Mutations in a two-helix minibinder against a bacterial DnaB-like helicase N-terminal domain

The target is the DNA helicase DnaB-like N-terminal domain-containing protein from a bacterium.

Target sequence: MANNPNNKNGMLEKMPPQNIEAEKSLLGCLLLDKNAVVKVVDSLQPKDFYKQIHQKIYQTILELFEKNEPVDLLALSARLKEKKLLEEIGGNSYLTDIINTVPTATHILNYSKIVRRKRILRDLIGASQEINTFGHDEEEDIDILLDKAEQKIFSIALICSTLEEAASST

Starting binder, 65 residues: DDADDPFDDEYEEQIEQPMEKIYEKIEKLSDEGGDDFTSEDIEEVLELLREFIEVLKELAKRRRR

Backbone model:
């Protein structure tokens, strides 16, 4: 089933928007400074990460934070092992690589913006592609599918409203 | 014979052209350093998608007639 009528540029069929180095740097900041999570917890969601293992790491960091437990390598590793996720994310070796990606947690907000903005672009692409397929699907109850499409647009708008921009905070 | 689906001509004008414009805008936001776009840039794309959904609703309504 190799069809590519809209693969003229190949751009939207390439790798989704992502910045894995920014994701690693962001997680590294969170593990380097136990107080850094408070700077992003209100805006950064697990789904903002492209890589599934990064989503699971951040979700586990949030669990530690909510329980007032240390957000450090040892606690994270223990919690991931308890959830049977440690091997899946690459073990303690990968967690060490993440910490070594950054020398300080100073730039955590910059990394967070990069990761969240890539998520917004991915969501736009995904919603556009899904809506485009609804135009081709003549057999189903299109009204239900279009309601789902409107919900996806609404969710993207909500995520976008949390973007830091010069004009957003009156 | 190729026109045994009257939806095809409207499909080209009302579906593929707007979607191609939407994809081009998203590609531009992503390619030109995806860290520089504003929320207003995103809202522009969302509005185009909302307009497109309304077109799809009209086409679906005409088909059920």
């Amino acid at each position: 089933m190799a069809n590519n009528p809209n693969n003229k540029n190949g751009m939207l069929e390439k790798m989704p928007p992502q910045n894995i180095e920014a994701e690693k740097s962001l997680l590294g900041c969170l593990l380097l400074d136990k107080n850094a999570v408070v700077k992003v917890v209100d805006s950064l969601q697990p789904k903002d990460f492209y890589k599934q293992i990064h989503q699971k790491i951040y979700q586990t960091i949030l669990e530690l934070f909510e329980k007032n437990e240390p957000v450090d390598l040892l606690a994270l590793s223990a919690r991931l092992k308890e959830k049977k996720l440690l091997e899946e994310i690459g073990g303690n070796s990968y967690l060490t690589d993440i910490i070594n990606t950054v020398p300080t947690a100073t730039h955590i907000l910059n990394y967070s913006k990069i990761v969240r903005r890539k998520r917004i672009l991915r969501d736009l692409i995904g919603a556009s592609q899904e809506i485009n397929t609804f135009g081709h699907d003549e057999e189903e109850d299109i009204d239900i599918l279009l309601d789902k499409a409107e919900q996806k647009i609404f969710s993207i708008a909500l995520i976008c409203s949390t973007l830091e921009e010069a004009a957003s905070s009156t | 014979d190729d026109a045994d689906d009257p939806f095809d001509d409207e499909y080209e004008e009302q579906i593929e052209q707007p979607m191609e414009k939407i994809y081009e805008k998203i590609e531009k936001l992503s390619d030109e350093g995806g860290d520089d776009f504003t929320s207003e840039d995103i809202e522009e794309v969302l509005e185009l998608l909302r307009e497109f959904i309304e077109v799809l609703k009209e086409l679906a309504k005409r088909r059920r007639r």

Every structure and every binding outcome below is a computational estimate; none has been measured in the laboratory.

Trial 1 makes four mutations in the starting binder: serine in place of Ile15, glutamine in place of Asp36, asparagine in place of Phe37 and tyrosine in place of Arg50. Against the best design so far, here the start, predicted binding shows a large advantage to the best design, which stays unchanged. In helix 1, Ile15 sits against the target's Gly135, whereas Ser15 only grazes Asn132. In the loop, Phe37 covers the target's Arg117 and Leu121 and its backbone hydrogen-bonds to Arg117; Asn37 keeps none of this. Gln36 also loses a light contact with Arg117, while residue 50 in helix 2 still meets Ile153. Loss of nonpolar surface at 15 and 37 probably contributes, but the mutations are not separated.

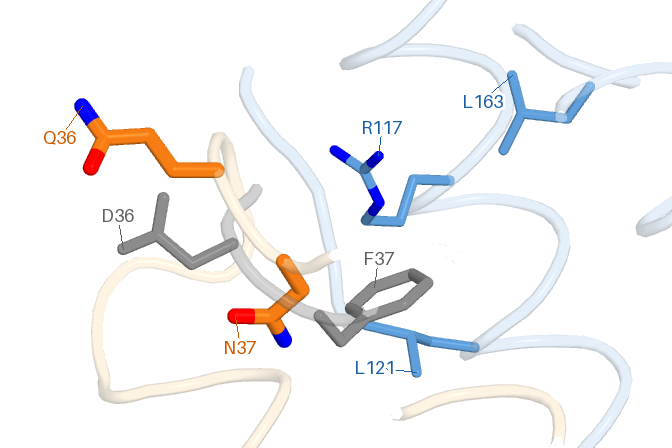
Asparagine in place of Phe37 and glutamine in place of Asp36, near target residues Arg117, Leu121 and Leu163; the old side chains are gray, the new ones orange and the target's residues blue. Only one of the repeated predictions is pictured each time, with dashes for its possible hydrogen bonds; the description keeps to bonds found in a majority of the models.

Trial 2 places arginine at Tyr23, methionine at Leu49 and methionine at Ala60. For this variant, the predicted affinity holds steady, and the mutations are not carried forward. Tyr23, in helix 1, lies against the target's Leu12, Ser128 and Gln129; Arg23 replaces that with a hydrogen bond to Asn132. In helix 2, Met49 keeps Ser128 and Ile153 and adds Leu124, Ala127 and Ile131, while Met60 stays on Ile142 as Ala60 does. The wider contact at 49 may offset the packing lost at 23.

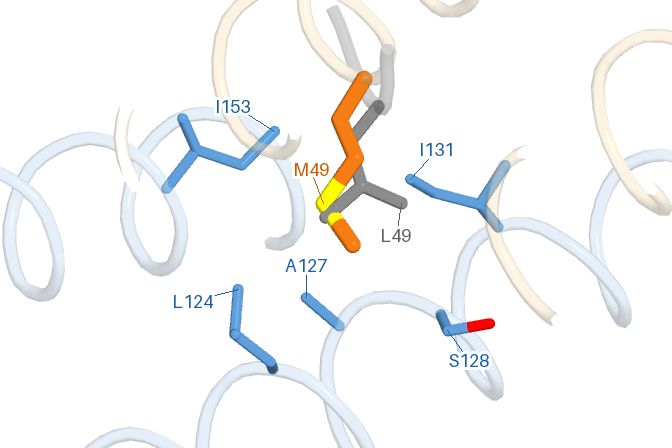
Methionine in place of Leu49, with target residues Leu124, Ala127, Ser128, Ile131 and Ile153.

Trial 3 is a single mutation, tryptophan in place of Phe37. It can be thought of as an upgrade to predicted binding, and Trp37 is carried forward. This loop residue keeps its backbone hydrogen bond to the target's Arg117 and its packing against Arg117 and Leu121, and it now reaches Ile120 as well. A larger aromatic surface plausibly suits this mostly nonpolar patch, and here the effect belongs to one mutation alone.

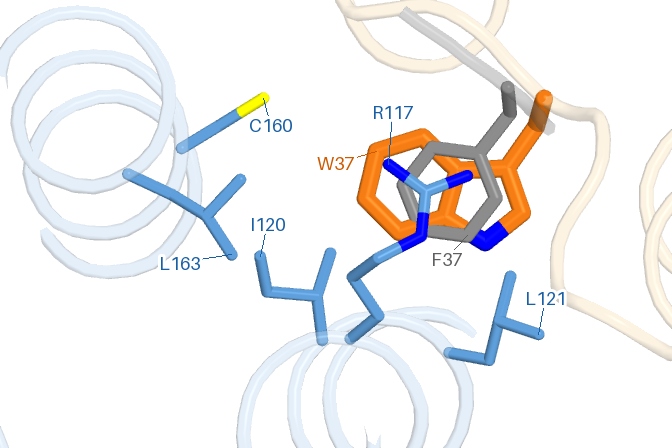
Tryptophan in place of Phe37, with target residues Arg117, Ile120, Leu121, Cys160 and Leu163.

Trial 4 puts lysine in place of Ser39, near the start of helix 2. In terms of predicted binding, this is neither a gain nor a loss relative to the best design so far, which keeps Ser39. The serine touches the target's Glu164; the lysine touches Glu164 and also Cys160. A positive charge should be welcome beside a glutamate, but no salt bridge is seen, which may be why the change is neutral.

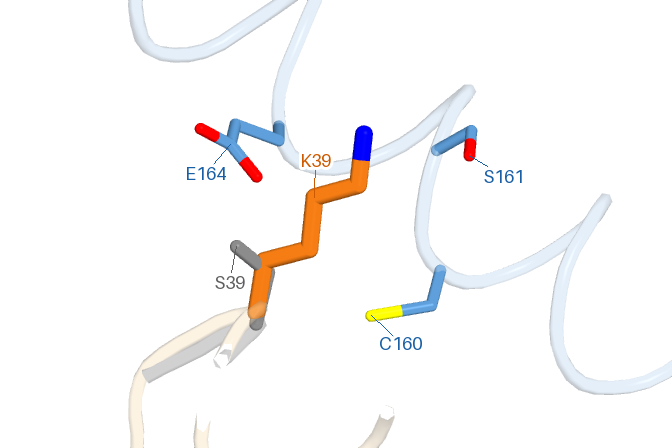
Lysine in place of Ser39, with target residues Cys160, Ser161 and Glu164.

Trial 5 puts valine in place of Ile26, in the middle of helix 1. The binder is likely on par with the best design so far, and Ile26 is retained. Isoleucine rests against the target's Met11, Leu124 and Ile125; valine gives up Met11 but holds the other two. The two side chains are both nonpolar and close in size, which probably explains the small effect.

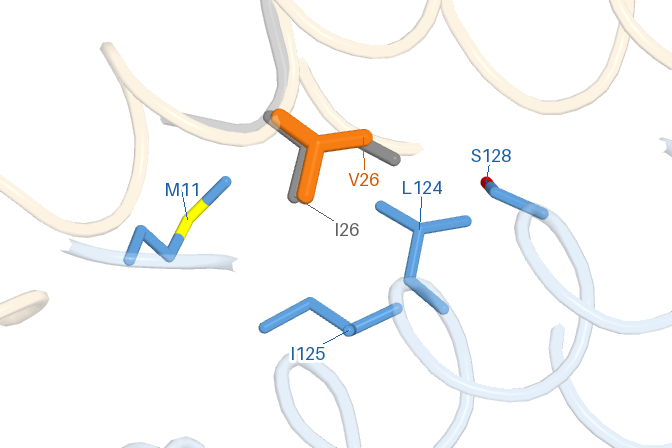
Valine in place of Ile26, with target residues Met11, Leu124, Ile125 and Ser128.

Trial 6 combines serine in place of Asp35, aspartate in place of Trp37 and tyrosine in place of Phe52. Predicted binding gives the advantage to the best design so far, which is kept. Both loop positions lose their hold: the backbone hydrogen bonds that residues 35 and 37 make to the target's Arg117 disappear, along with all the packing of Trp37. In helix 2, Tyr52 still meets Ile131, as Phe52 does. A small acidic side chain cannot replace the nonpolar surface of tryptophan, a likely factor even though Arg117 is positively charged.

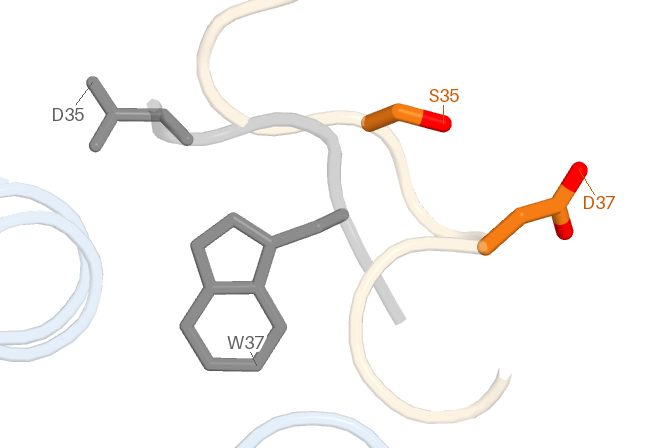
Aspartate in place of Trp37 and serine in place of Asp35, with the old binder laid onto the new pose; no target residue is close enough to be drawn.

Trial 7 puts lysine in place of Leu59, in helix 2. For this variant, the predicted affinity holds steady, and Leu59 stays. Neither side chain makes a lasting contact with the target, so there is little to lose. Salt bridges appear elsewhere, from Asp35 to the target's Lys118 and from Arg63 to its Glu138, without a predicted benefit.

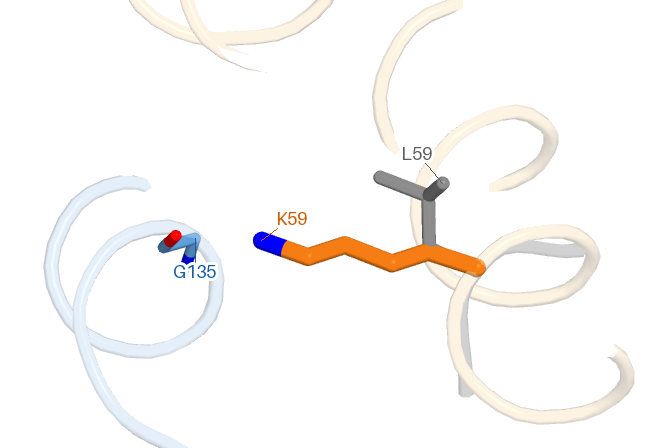
Lysine in place of Leu59, with target residue Gly135.

Trial 8 puts asparagine in place of Arg50, in helix 2. It can be thought of as a neutral mutation for predicted binding, and it is not carried forward. Both side chains lie against the target's Ile153. The arginine's charge has no acidic partner in the modelled contacts, so removing it probably costs little.

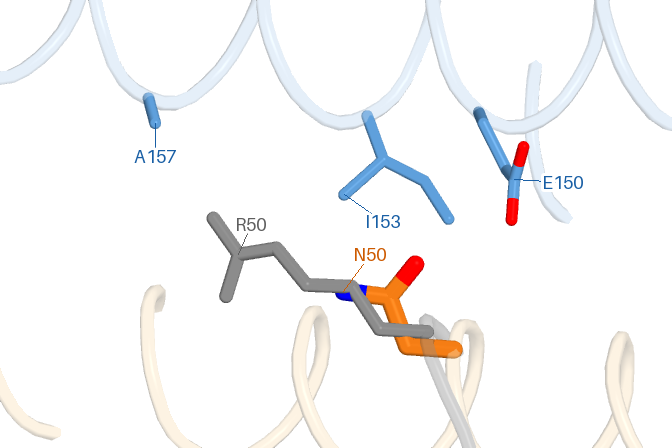
Asparagine in place of Arg50, with target residues Glu150, Ile153 and Ala157.

Trial 9 puts lysine in place of Glu24, in helix 1. In terms of predicted binding, it is neither a gain nor a loss relative to the best design so far, which keeps Glu24. Even this reversal of charge changes no listed contact: neither residue holds on to the target, which fits the neutral result.

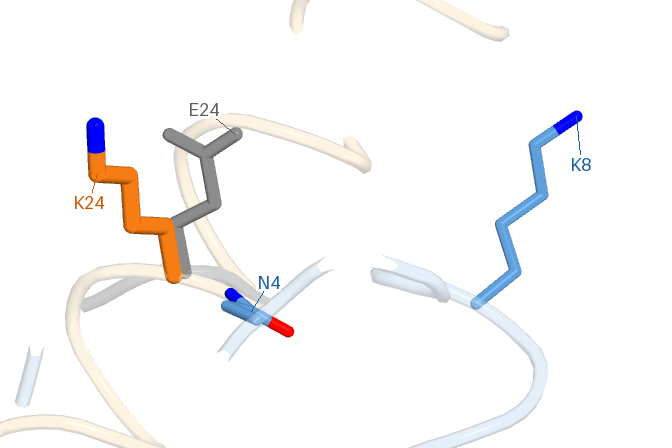
Lysine in place of Glu24, with target residues Asn4 and Lys8.

Trial 10 combines glutamate in place of Trp37, tryptophan in place of Val45, phenylalanine in place of Leu46 and tyrosine in place of Lys57. The binder is likely far looser than the best design so far, which is unchanged. Before the mutations, Trp37 covers the target's Arg117, Ile120 and Leu121; Val45 meets Leu124; Leu46 fills a pocket of Leu124, Ile153, Ile156 and Ala157; and Lys57 pairs with Glu150 and rests on Leu146. The variant's placement on the target is too uncertain for its new contacts to be read. Losing the aromatic at 37 may matter, but the four changes cannot be told apart.

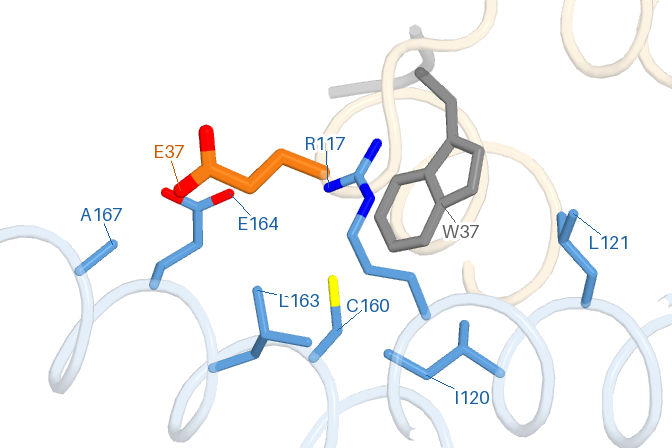
Glutamate in place of Trp37, with the variant laid onto the earlier design's pose and target residues Arg117, Ile120, Leu121, Cys160, Leu163, Glu164 and Ala167.

Trial 11 puts isoleucine in place of Gly34, in the loop. Compared with the best design so far, predicted binding is a tie, and Gly34 remains. The glycine lightly touches the target's Arg117, Lys118 and Leu121, and the isoleucine holds none of them. Next to it, Asp35 exchanges its backbone hydrogen bond to Arg117 for a salt bridge with the same residue, which may balance the loss.

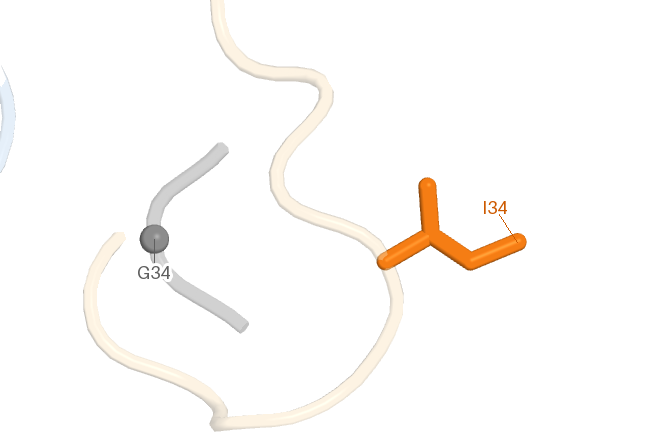
Isoleucine in place of Gly34, with the old binder laid onto the new pose; no target residue is close enough to be drawn.

Trial 12 combines valine in place of Ile26, asparagine in place of Ser30 and valine in place of Leu56. For this variant, the predicted affinity improves, and all three mutations are carried forward. Val26 meets the target's Leu121, Leu124 and Ile125. At the end of helix 1, Ser30 only brushes the target, whereas Asn30 packs against Pro17 and Leu121 and hydrogen-bonds to Lys118. In helix 2, Val56 trades Phe134 for Ile131 while keeping Gly135 and Leu146. Since valine at 26 was neutral alone, the gain probably needs one or both of the others, with the new polar contact at 30 a plausible contributor.

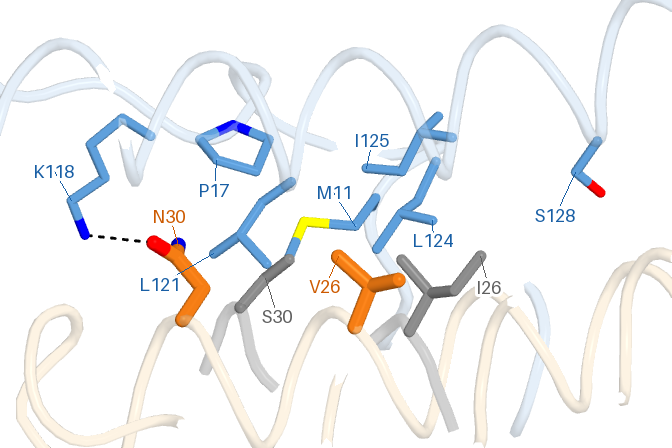
Valine in place of Ile26 and asparagine in place of Ser30, with target residues Met11, Pro17, Lys118, Leu121, Leu124, Ile125 and Ser128.

Trial 13 combines threonine in place of Tyr11, leucine in place of Asn30 and methionine in place of Leu46. It can be thought of as a large downgrade to predicted binding, and the best design so far stands. Tyr11, in helix 1, has a side-chain hydrogen bond to the backbone of the target's Gly135 that Thr11 does not make. Leu30 keeps Pro17 but loses Leu121 and the hydrogen bond to Lys118. Met46 retains Ile153, Ile156 and Ala157 but not Leu124. The loss of two polar contacts is a likely part of the cause, though no single mutation can be blamed.

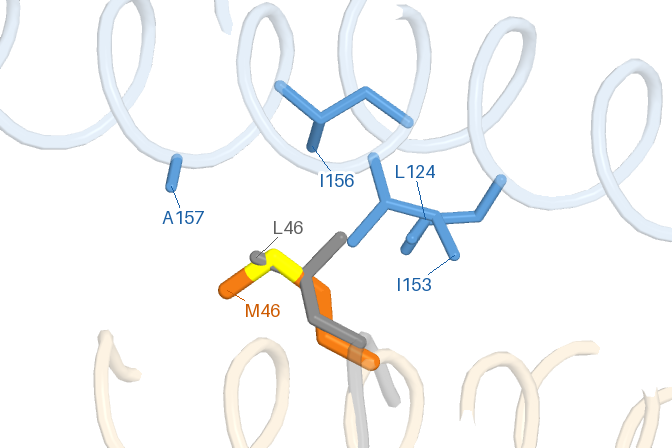
Methionine in place of Leu46, with target residues Leu124, Ile153, Ile156 and Ala157.

Trial 14 combines valine in place of Met19, lysine in place of Ser39, threonine in place of Ile53 and leucine in place of Ala60. In terms of predicted binding, it is an improvement over the best design so far, and all four mutations are carried forward. Lys39 sits more firmly on the target's Cys160 and Glu164, and Leu60 adds Gly135 to Ile142. Val19 and Thr53 touch the target more lightly than Met19 and Ile53 do. The unmutated Tyr11 now hydrogen-bonds to Asn132, at both its side chain and its backbone. The larger nonpolar side chain at 60 may help, but the contacts do not settle which mutation matters.

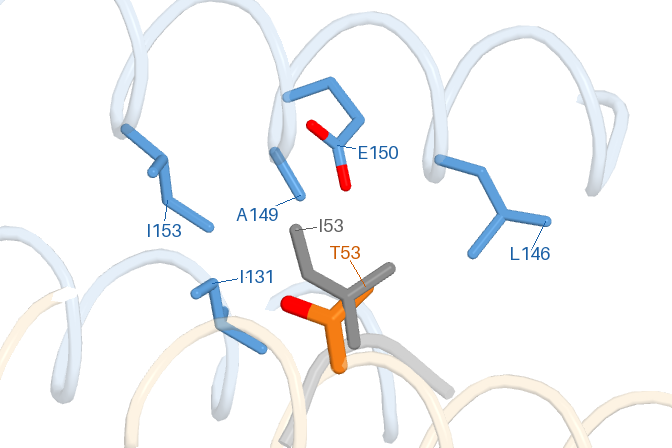
Threonine in place of Ile53, with target residues Ile131, Leu146, Ala149, Glu150 and Ile153.

Trial 15 combines threonine in place of Ile22, asparagine in place of Asp35, tyrosine in place of Leu49 and tryptophan in place of Lys61. The binder is likely much looser than the best design so far, which is kept. Locally the contacts look respectable: Thr22 hydrogen-bonds to the target's Ser128, Tyr49 hydrogen-bonds to the backbone of Leu124, and Trp61 reaches Leu146. Asn35, like Asp35, makes only light contact. Yet the binder shifts on the target, and Trp37 loses its backbone hydrogen bond to Arg117. The added bulk at 49 and 61 may be hard to fit without that shift.

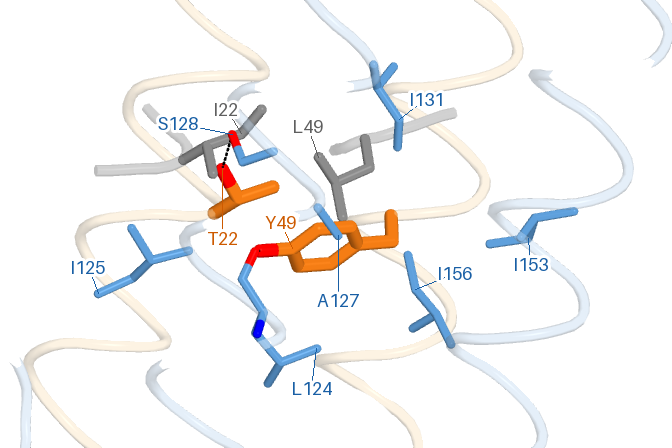
Tyrosine in place of Leu49 and threonine in place of Ile22, with target residues Leu124, Ile125, Ala127, Ser128, Ile131, Ile153 and Ile156.

Trial 16 combines histidine in place of Tyr11, valine in place of Glu12, methionine in place of Leu46 and serine in place of Leu60. Predicted binding shows a large advantage to the best design so far, which is unchanged. His11 loses the hydrogen bonds to the target's Asn132 and the packing on Gly135 and His136. Residue 12 makes only light contacts before and after. Met46 leaves the Leu124, Ile153, Ile156 and Ala157 pocket for Cys160, and Ser60 merely skims Leu146. The binder also shifts, again costing the backbone hydrogen bond of Trp37. Reduced nonpolar contact at 46 and 60 is a plausible factor, not an isolated one.

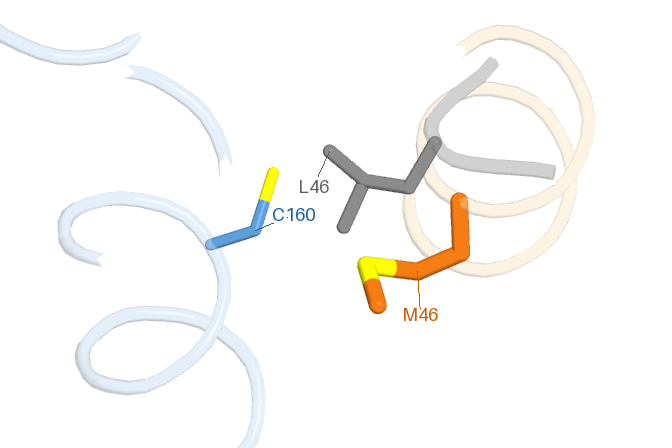
Methionine in place of Leu46, with the old binder laid onto the new pose and target residue Cys160.

The overall best is the design from trial 14, predicted to bind far better than the start. It carries Val19, Val26, Asn30, Trp37, Lys39, Thr53, Val56 and Leu60.

Final binder: DDADDPFDDEYEEQIEQPVEKIYEKVEKLNDEGGDDWTKEDIEEVLELLREFTEVVKELLKRRRR

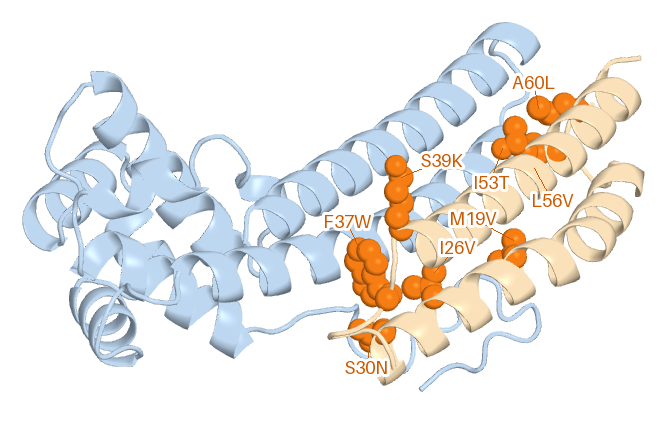
The whole final complex, with the target pale blue, the binder pale orange and the side chains that differ from the start shown as orange spheres.

Taken together, the predictions favor a binder that covers this target's nonpolar helix surface and places a few polar groups at its edges. The clearest lesson is at loop position 37, which favors a large aromatic: tryptophan beats phenylalanine on its own, while asparagine, aspartate and glutamate appear only in losing combinations. Position 26 needs a modest nonpolar side chain, and isoleucine and valine serve about equally. Position 46 appears to favor leucine, facing Leu124, Ile153, Ile156 and Ala157; methionine and phenylalanine there occur only in losing groups, so the evidence is suggestive.

At the edges, the predictions favor asparagine at 30, near Lys118, and tyrosine at 11, near Asn132, though neither is tested alone. Lysine at 39 beside Glu164 is neutral by itself and part of a winning group later. Leucine at 60 belongs to a winning group and serine to a losing one, which hints at a nonpolar preference. In the final model, Arg63 and Arg64 also lie along the acidic loop around Glu138, though neither is varied. Positions 24 and 59 make no lasting contact and tolerate lysine, so they offer little leverage. What to avoid is chiefly small or acidic residues at 37 and, more tentatively, bulky replacements at 49 and 61, which come with a shifted pose. Added contacts alone are not a reliable sign of better predicted binding.